Engineer: What surface of the target does the binder cover?

Analyst: A patch of helices and loops, mixing charged, polar and hydrophobic side chains, on a Deinococcus PadR-like transcriptional regulator. Structures and binding outcomes here are all predictions, with no measured affinities behind them.

Engineer: The target sequence is: MPPRMTPQTIAVLLALAQDFDHDHYGFDLLRQTGLQSGTVYPALIRLETHGLVRHFWEEIDPTQAGRPRRRLYRLTASGIELARQLQGRQTGQGVGALA

The starting antibody Fv is: VH: EVQLVQSGAEVKKPGASVKVSCKASGYTFTVSSIYWVRQAPGQGLEWIGEIVILVLRTNFNEKFKSRATLTVDTSTSTAYLELSSLRSEDTAVYYCARGMKSSYWGQGTLVTVSS VL: DIQMTQSPSSLSASVGDRVTITCKASQNIDDYLAWFQQKPGKAPKGLIYSASSLQSGVPSRFSGSGSGTDFTLTISSLQPEDFATYYCQQYKSPPWTFGQGTKVEIK

Here is the predicted structure of the unmutated complex.
């Protein structure tokens, strides 16, 4: 039932968990983790596919803003619960699990 | 509960170095960045730099880049700011904060640089 | 570097007043703006992120608005505990610059 979680996917999940009630741009996660876009966005897709994350589109007019709309991400209730379980494994030992 | 606890006040002479510690607890240290910010007496807030811990990348305000070093010890969940070649204008309270939105801050460390 | 200019530098107000503080960025920062409150001798406290999103535990009398270059922090009914200095900060691109601060004092 739980998805296979690479260390980088776990890192993205835990990065989102730092501020559970925030909406996050993918760019925020790139800066927060230092991971490349080729790692972060597939991780977000995997998390979303398994119901741990959901996305929304930013409500802007791209022409007026001078840029494309950005995706916002937020943990689901299931995502929050899984993050708490992973944090409960102690962060020092969790490094091995994340790797 | 998220906490950032900093080392105690320091008094230094011009030309010396100082190393301020910031011990984090209550969250996963390695998946967040740590910011360093200072505030001179009666002045506003000034960003010094950050360390992105997962990949050990540092970014600095150009003003401090030649004198500041940011490191971490992941076994103790502690971040460090070292500032060298101190001058009187470096007298300030130095803060660490978690993440780019800076929702959690350390209590501050007063560094006084005087002759 | 993105410069952040706050207005006013200080203001005097009474309990119950509506207080408005503005922050202007030297270039577009989208909604990558945070507001902080700082009391003497204390670390700053986050109030608002993403221009208008309230941090957990912050009273609903605080609100933020704006995008692009012009931003506003509003306190709808000033309380005794709200007398402090307020800072905006952009986090669009490094260096993460702050406004110079707005001191809110009791009249």
């Amino acid at each position: 039932m739980p998805p296979r979680m690479t260390p980088q996917t776990i890192a993205v999940l835990l990065a989102l968990a730092q501020d559970f009630d925030h909406d996050h741009y993918g760019f925020d996660l790139l800066r927060q983790t230092g991971l490349q876009s080729g790692t972060v966005y597939p991780a977000l897709i995997r998390l979303e596919t398994h119901g741990l994350v959901r996305h929304f589109w930013e409500e802007i007019d791209p022409t007026q803003a001078g840029r494309p709309r950005r995706r916002l991400y937020r943990l689901t209730a299931s995502g929050i619960e899984l993050a708490r379980q992973l944090q409960g494994r102690q962060t020092g030992q969790g490094v091995g699990a994340l790797a | 509960e998220v906490q950032l606890v900093q080392s105690g006040a320091e008094v230094k002479k011009p030309g010396a170095s100082v190393k301020v510690s910031c011990k984090a607890s209550g969250y996963t240290f390695t998946v967040s960045s740590i910011y360093w910010v200072r505030q001179a007496p009666g002045q506003g807030l000034e960003w010094i730099g950050e360390i992105v811990i997962l990949v050990l990348r540092t970014n600095f305000n150009e003003k401090f880049k030649s004198r500041a070093t940011l490191t971490v010890d992941t076994s103790t969940s502690t971040a460090y700011l070292e500032l060298s070649s101190l001058r009187s204008e470096d007298t300030a309270v130095y803060y660490c904060a978690r993440g780019m939105k800076s929702s959690y801050w350390g209590q501050g460390t007063l560094v006084t640089v005087s002759s | 570097d993105i410069q952040m200019t706050q207005s006013p530098s200080s203001l005097s107000a009474s309990v119950g007043d509506r207080v408005t503080i503005t922050c202007k960025a030297s270039q577009n920062i989208d909604d990558y703006l945070a507001w902080f409150q700082q009391k003497p001798g204390k670390a700053p406290k986050g109030l608002i992120y993403s221009a208008s999103s309230l941090q957990s535990g912050v009273p609903s009398r605080f609100s933020g608005s704006g995008s692009g270059t012009d931003f506003t922090l509003t306190i709808s009914s000033l309380q005794p505990e709200d007398f402090a200095t307020y800072y905006c900060q952009q986090y669009k691109s490094p260096p993460w610059t702050f406004g110079q601060g707005t001191k809110v004092e009791i009249k």

Numbering is sequential along each chain. Binder residues are marked VH or VL, and unmarked residues are the target's. What does a step with VH K101L, VL D31V and VL Y49F do?

Analyst: VH Lys101 grazes Asp28 and its neighbours. VL Asp31 bonds to Tyr25 and Arg70 but sits near Glu58, and VL Tyr49 rests on His22. The combination is expected to help and becomes the parent sequence. The pose shifts: VH Leu101 packs against Asp28, VL Val31 against Tyr25 and Arg67, and VL Phe49 brushes Asp28. Relieving repulsion from Glu58 may contribute.

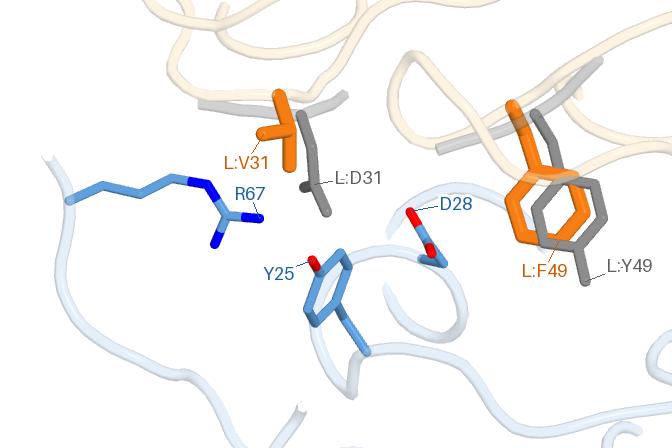
VL D31V and Y49F near Tyr25, Asp28 and Arg67, with the old binder overlaid on the new pose, old side chains gray, new ones orange and target residues blue. The close-ups each come from a single predicted structure, whose polar contacts are dashed; the text follows the consensus of the predictions, so the two can differ.

Engineer: What about VL S50N, Y91K and K92L?

Analyst: VL Ser50 contacts Tyr25 and Asp28, VL Tyr91 contacts Phe27, Asp28 and Arg31, and the VL Lys92 backbone bonds to Arg31. Predicted binding holds level, so the parent sequence stays. In a shifted pose, VL Asn50 keeps its partners, VL Lys91 retains only a backbone bond to Arg31, and VL Leu92 picks up Phe27, perhaps compensating.

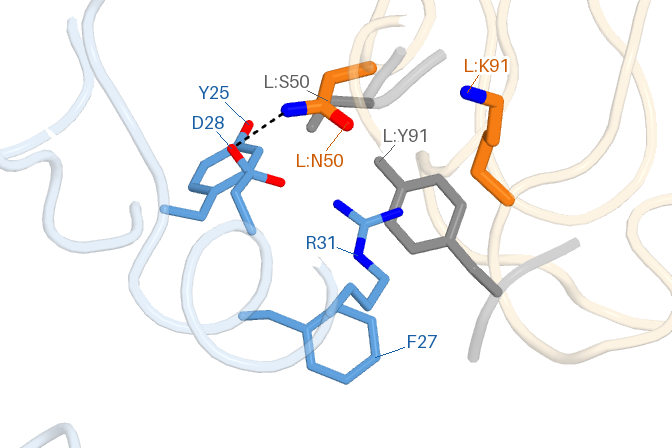
VL Y91K and S50N beside Tyr25, Phe27, Asp28 and Arg31.

Engineer: And VH G99E?

Analyst: VH Gly99 hardly reaches Gln32. The replacement is expected to hurt and is dropped. The glutamate contacts Gln18 and Gln32, but packing on Leu14 and Leu35 is lost elsewhere, suggesting little room for it.

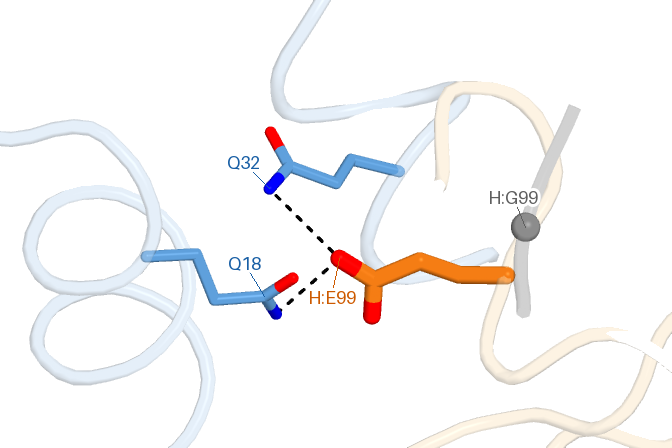
VH G99E with Gln18 and Gln32.

Engineer: How does VH L101S fare?

Analyst: VH Leu101 lies against Asp28, its backbone bonded to Gln32. No real change is expected, so leucine stays. Serine only skims Gln32, but new hydrogen bonds from VH Ser32 to Gln18 and Gln32 may offset that.

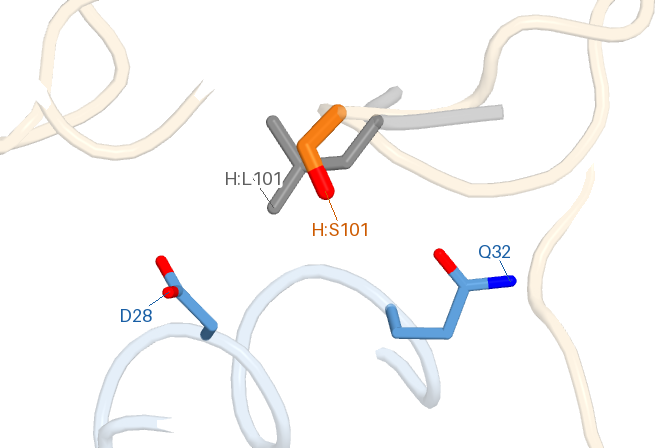
VH L101S with Asp28 and Gln32.

Engineer: Take VH T28N, VH M100S and VL W96Y.

Analyst: VH Thr28 hydrogen-bonds to Gln90, while VH Met100 and VL Trp96 lean on Arg31. Together these are expected to help, giving a new parent sequence. VH Asn28 and VH Ser100 make only light contact, and VL Tyr96 keeps Arg31. Nearby, VH Leu101 gains His24 and VH Ser102 bonds to Asp19. Less bulk may let CDR-H3 settle, though no replacement can be credited alone.

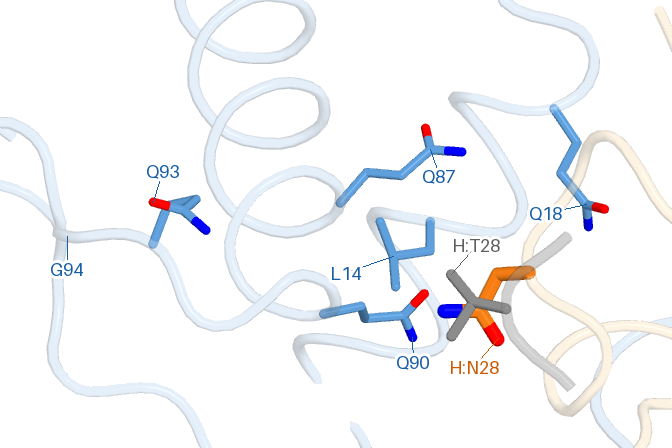
VH T28N near Leu14, Gln18 and Gln90.

Engineer: What happens with VH L101I?

Analyst: VH Leu101 now packs against His24 and Asp28. Isoleucine is expected to hurt, and leucine remains. Both partners are kept, so the contacts offer little explanation. Branching next to the backbone, which leucine and serine lack, might suit this loop poorly.

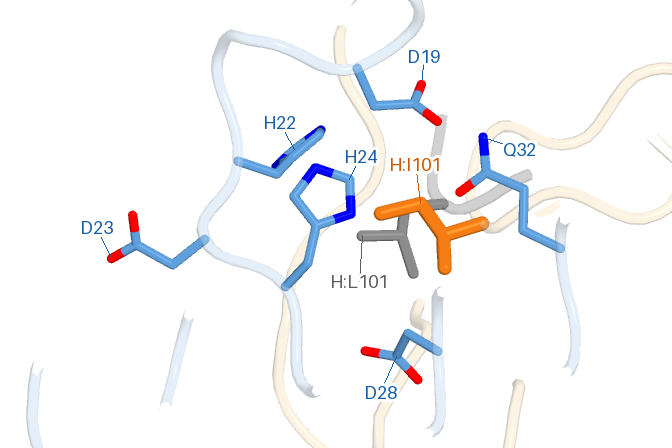
VH L101I near His24 and Asp28.

Engineer: And VL D30N, Y32W and Y96E?

Analyst: VL Asp30 forms a salt bridge with Arg70, VL Tyr32 packs against Tyr25 and Phe27, and VL Tyr96 against Arg31. This step is expected to hurt badly and is discarded. No reliable pose emerges, so blaming the lost salt bridge or altered rings is conjecture.

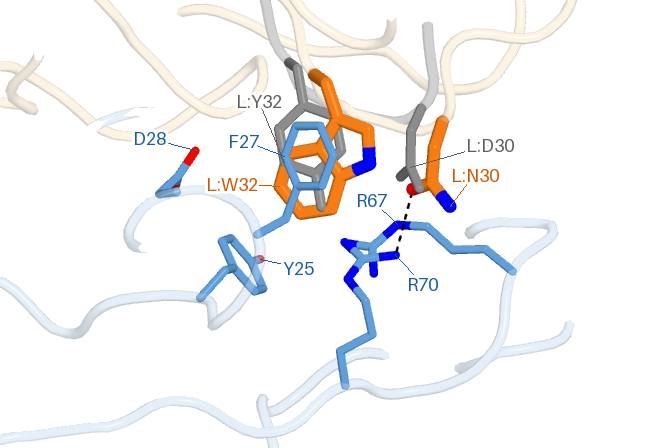
VL Y32W and D30N with Tyr25, Phe27 and Arg70.

Engineer: What does VH Y27F do?

Analyst: VH Tyr27 only brushes Gln18. Removing its hydroxyl is expected to help, and the parent sequence takes it up. The phenylalanine packs against Gln18, while VH Val31 gains a backbone bond to Gln32 and VH Tyr35 a bond to Arg31. The less polar ring probably seats CDR-H1 better.

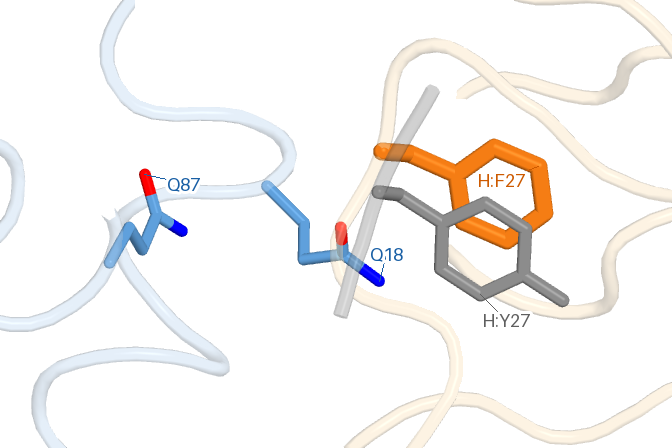
VH Y27F with Gln18 and Gln87.

Engineer: Consider VH R98Y, VH L101S and VL F49L.

Analyst: VH Arg98 pairs with Asp19, VH Leu101 contacts Asp19, His24 and Asp28, and VL Phe49 rests on His22. The set is expected to hurt greatly and is left behind. The pose moves, with VH Tyr98 at Gln32, VH Ser101 at Asp19 and His22, and VL Leu49 grazing Arg31. Since that serine is neutral alone in an earlier parent sequence, the lost salt bridge or VL ring seems likelier to blame.

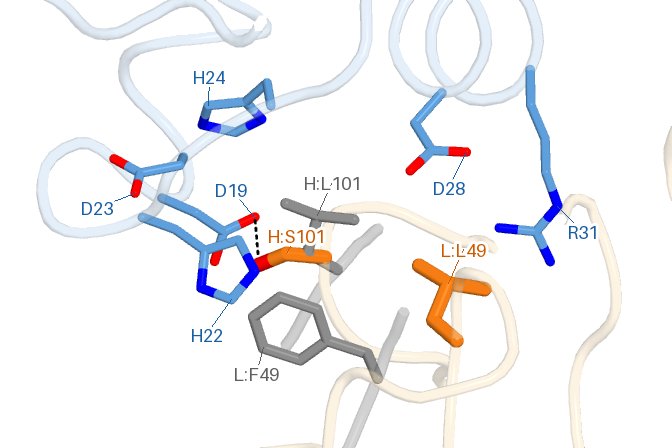
VH L101S and VL F49L around Asp19, His22, His24 and Arg31.

Engineer: What about VH S102D?

Analyst: VH Ser102 hydrogen-bonds to Asp19 through backbone and side chain. Aspartate is expected to hurt severely, so serine stays. It loses those bonds and merely skims Gln18, probably because the two carboxylates repel.

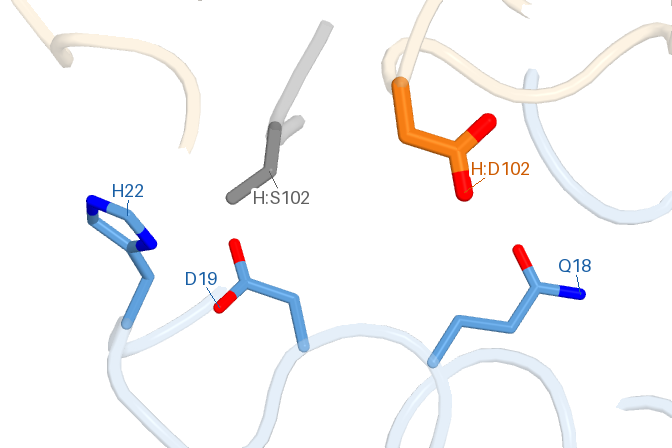
VH S102D with Gln18, Asp19 and His22.

Engineer: And VH I53L, VL V31Y and VL S56Q?

Analyst: VH Ile53 has no lasting target contact, VL Val31 packs against Tyr25, and VL Ser56 bonds to Asp21 and His22. They are expected to hurt considerably and are not kept. VH Leu53 remains uninvolved, VL Tyr31 lies against Arg67 and Arg70, and VL Gln56 loses the bonds. The larger VL side chains may fit poorly.

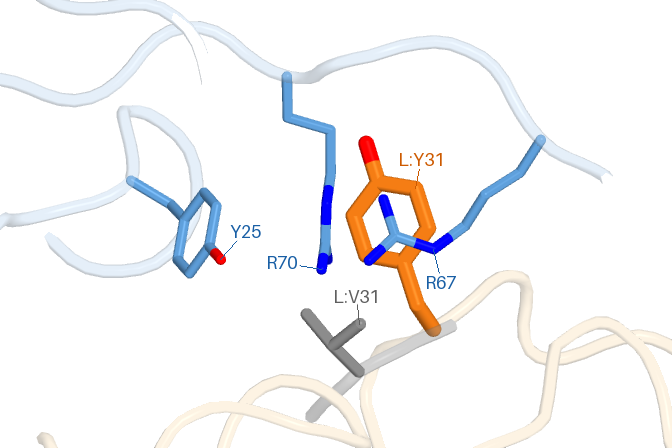
VL V31Y with Tyr25, Arg67 and Arg70.

Engineer: How do VH G99S, VH L101F and VL V31F fare?

Analyst: The VH Gly99 backbone bonds to Arg31, VH Leu101 contacts Asp19, His24 and Asp28, and VL Val31 meets Tyr25. This trio is expected to hurt a great deal, leaving the parent sequence unchanged. VH Ser99 and VH Phe101 lose backbone bonds to Arg31 and Asp19 respectively. VL Phe31 lies against Arg67 and Arg70, and the VL Asp30 salt bridge disappears. Crowding is plausible.

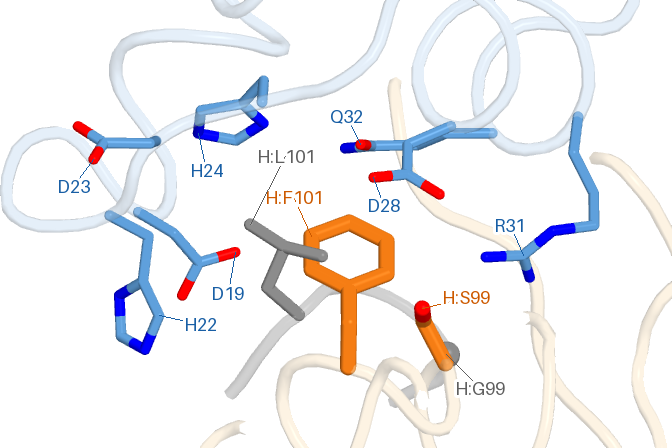
VH L101F and G99S near Asp19, His24, Asp28 and Arg31.

Engineer: Take VH F27Y, VH Y35H and VL Y96F.

Analyst: VH Phe27 packs against Gln18, VH Tyr35 bonds to Arg31, and VL Tyr96 grazes it. The step is expected to hurt sharply and is dropped. VL Phe96 packs against Arg31, but VH His35 loses contact and VH Tyr27 loosens from Gln18. Undoing the earlier phenylalanine replacement probably explains part of this.

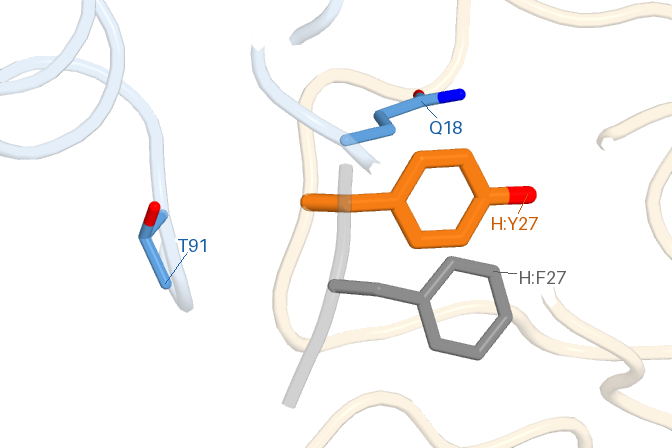
VH F27Y with Gln18 and Thr91.

Engineer: What of VH S33H, VL F49S and VL K92Y?

Analyst: VH Ser33 skims Gln32, VL Phe49 rests on His22, and VL Lys92 on Phe27. These are expected to hurt heavily and are set aside. VH His33 bonds to the Arg31 and Gln32 backbone and VL Tyr92 to Arg31, but VL Ser49 loses contact. The pose shifts, costing CDR-H1 contacts with Leu14 and Gln18, which may outweigh the gains.

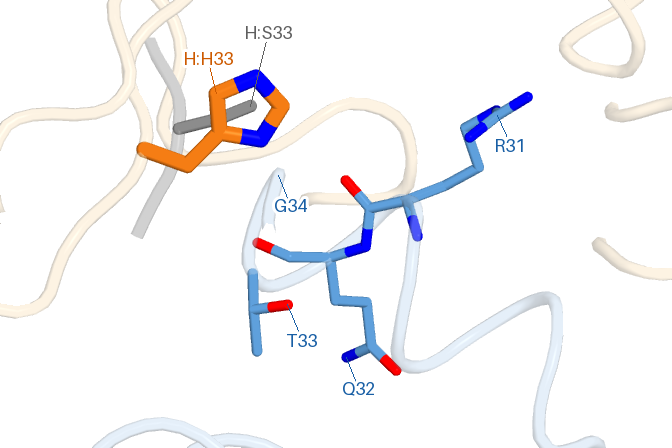
VH S33H beside Arg31, Gln32, Thr33 and Gly34, with the old binder overlaid on the new pose.

Engineer: And VH N28T, VH I53T and VL V31D?

Analyst: VH Asn28 bonds to Gln18 and Gln90, VH Ile53 has no stable partner, and VL Val31 meets Tyr25. The changes are expected to hurt, so the parent sequence stands. VH Thr28 trades Gln90 for Gln87, and VH Thr53 stays uninvolved. VL Asp31 bonds to Tyr25 and pairs with Arg70, but VL Asp30 loses that pairing. Renewed repulsion from Glu58 may add a cost.

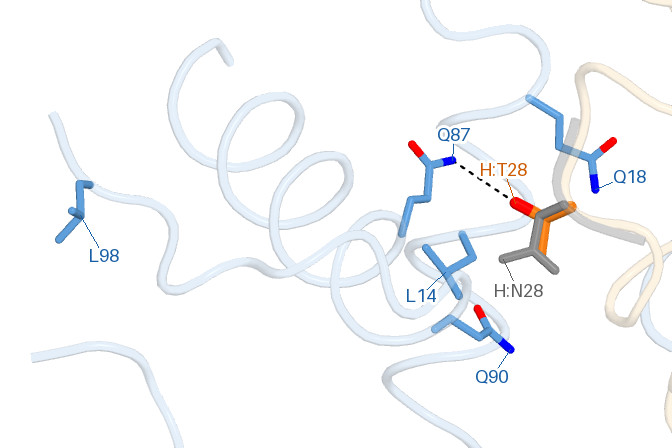
VH N28T near Gln18, Gln87 and Gln90.

Engineer: What does VL S50F do?

Analyst: VL Ser50 lightly touches Tyr25 and Asp28. Phenylalanine is expected to hurt substantially and is not kept. The pose shifts, putting the ring against Thr76, Ala77 and Ile80, a different patch. It probably cannot fit the original site.

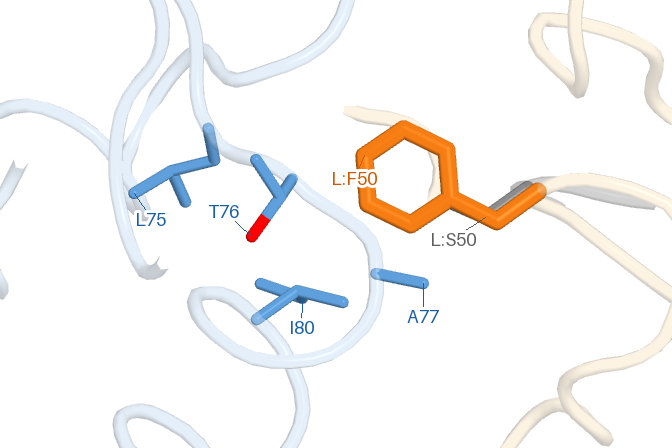
VL S50F with Leu75, Thr76, Ala77 and Ile80, with the old binder overlaid on the new pose.

Engineer: Which design is best overall?

Analyst: The one carrying VH Y27F, T28N, M100S and K101L with VL D31V, Y49F and W96Y. It has a confidently modelled interface and is predicted to bind far better than the start.

Its sequence is: VH: EVQLVQSGAEVKKPGASVKVSCKASGFNFTVSSIYWVRQAPGQGLEWIGEIVILVLRTNFNEKFKSRATLTVDTSTSTAYLELSSLRSEDTAVYYCARGSLSSYWGQGTLVTVSS VL: DIQMTQSPSSLSASVGDRVTITCKASQNIDVYLAWFQQKPGKAPKGLIFSASSLQSGVPSRFSGSGSGTDFTLTISSLQPEDFATYYCQQYKSPPYTFGQGTKVEIK

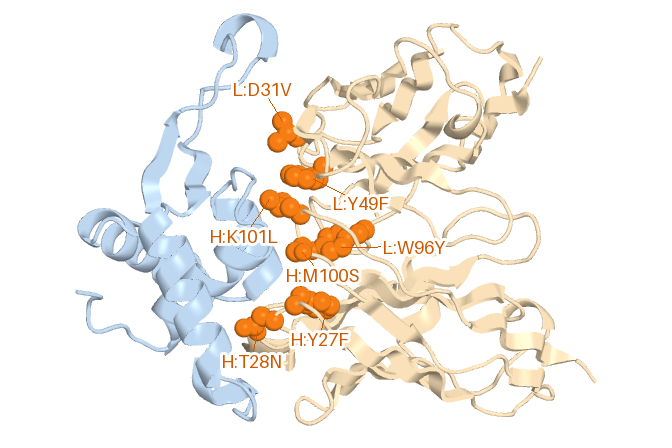
The final complex, target pale blue and binder pale orange, with side chains that differ from the start as orange spheres.

Engineer: What does this target want from a binder?

Analyst: The predictions favor surrounding Asp19 with a positive charge at VH Arg98 and small hydrogen-bond donors at VH Ser100 and Ser102, with VH Gly99 and Leu101 alongside. They favor phenylalanine at VH 27 against Gln18, and aliphatic VH Val31, Val52 and Leu54 over the Ala11, Leu14, Thr33 and Leu35 patch. VH Tyr35 supplies a hydrogen bond to Arg31.

In VL, the favored design pairs Asp30 with Arg70, sets Val31 and aromatic Tyr32 against Tyr25, and places a ring at 49 and serine at 56 by His22, though these preferences rest on grouped replacements. The predictions argue against acids at VH 99 or 102, isoleucine at VH 101, and bulky rings at VL 50 and probably VL 31.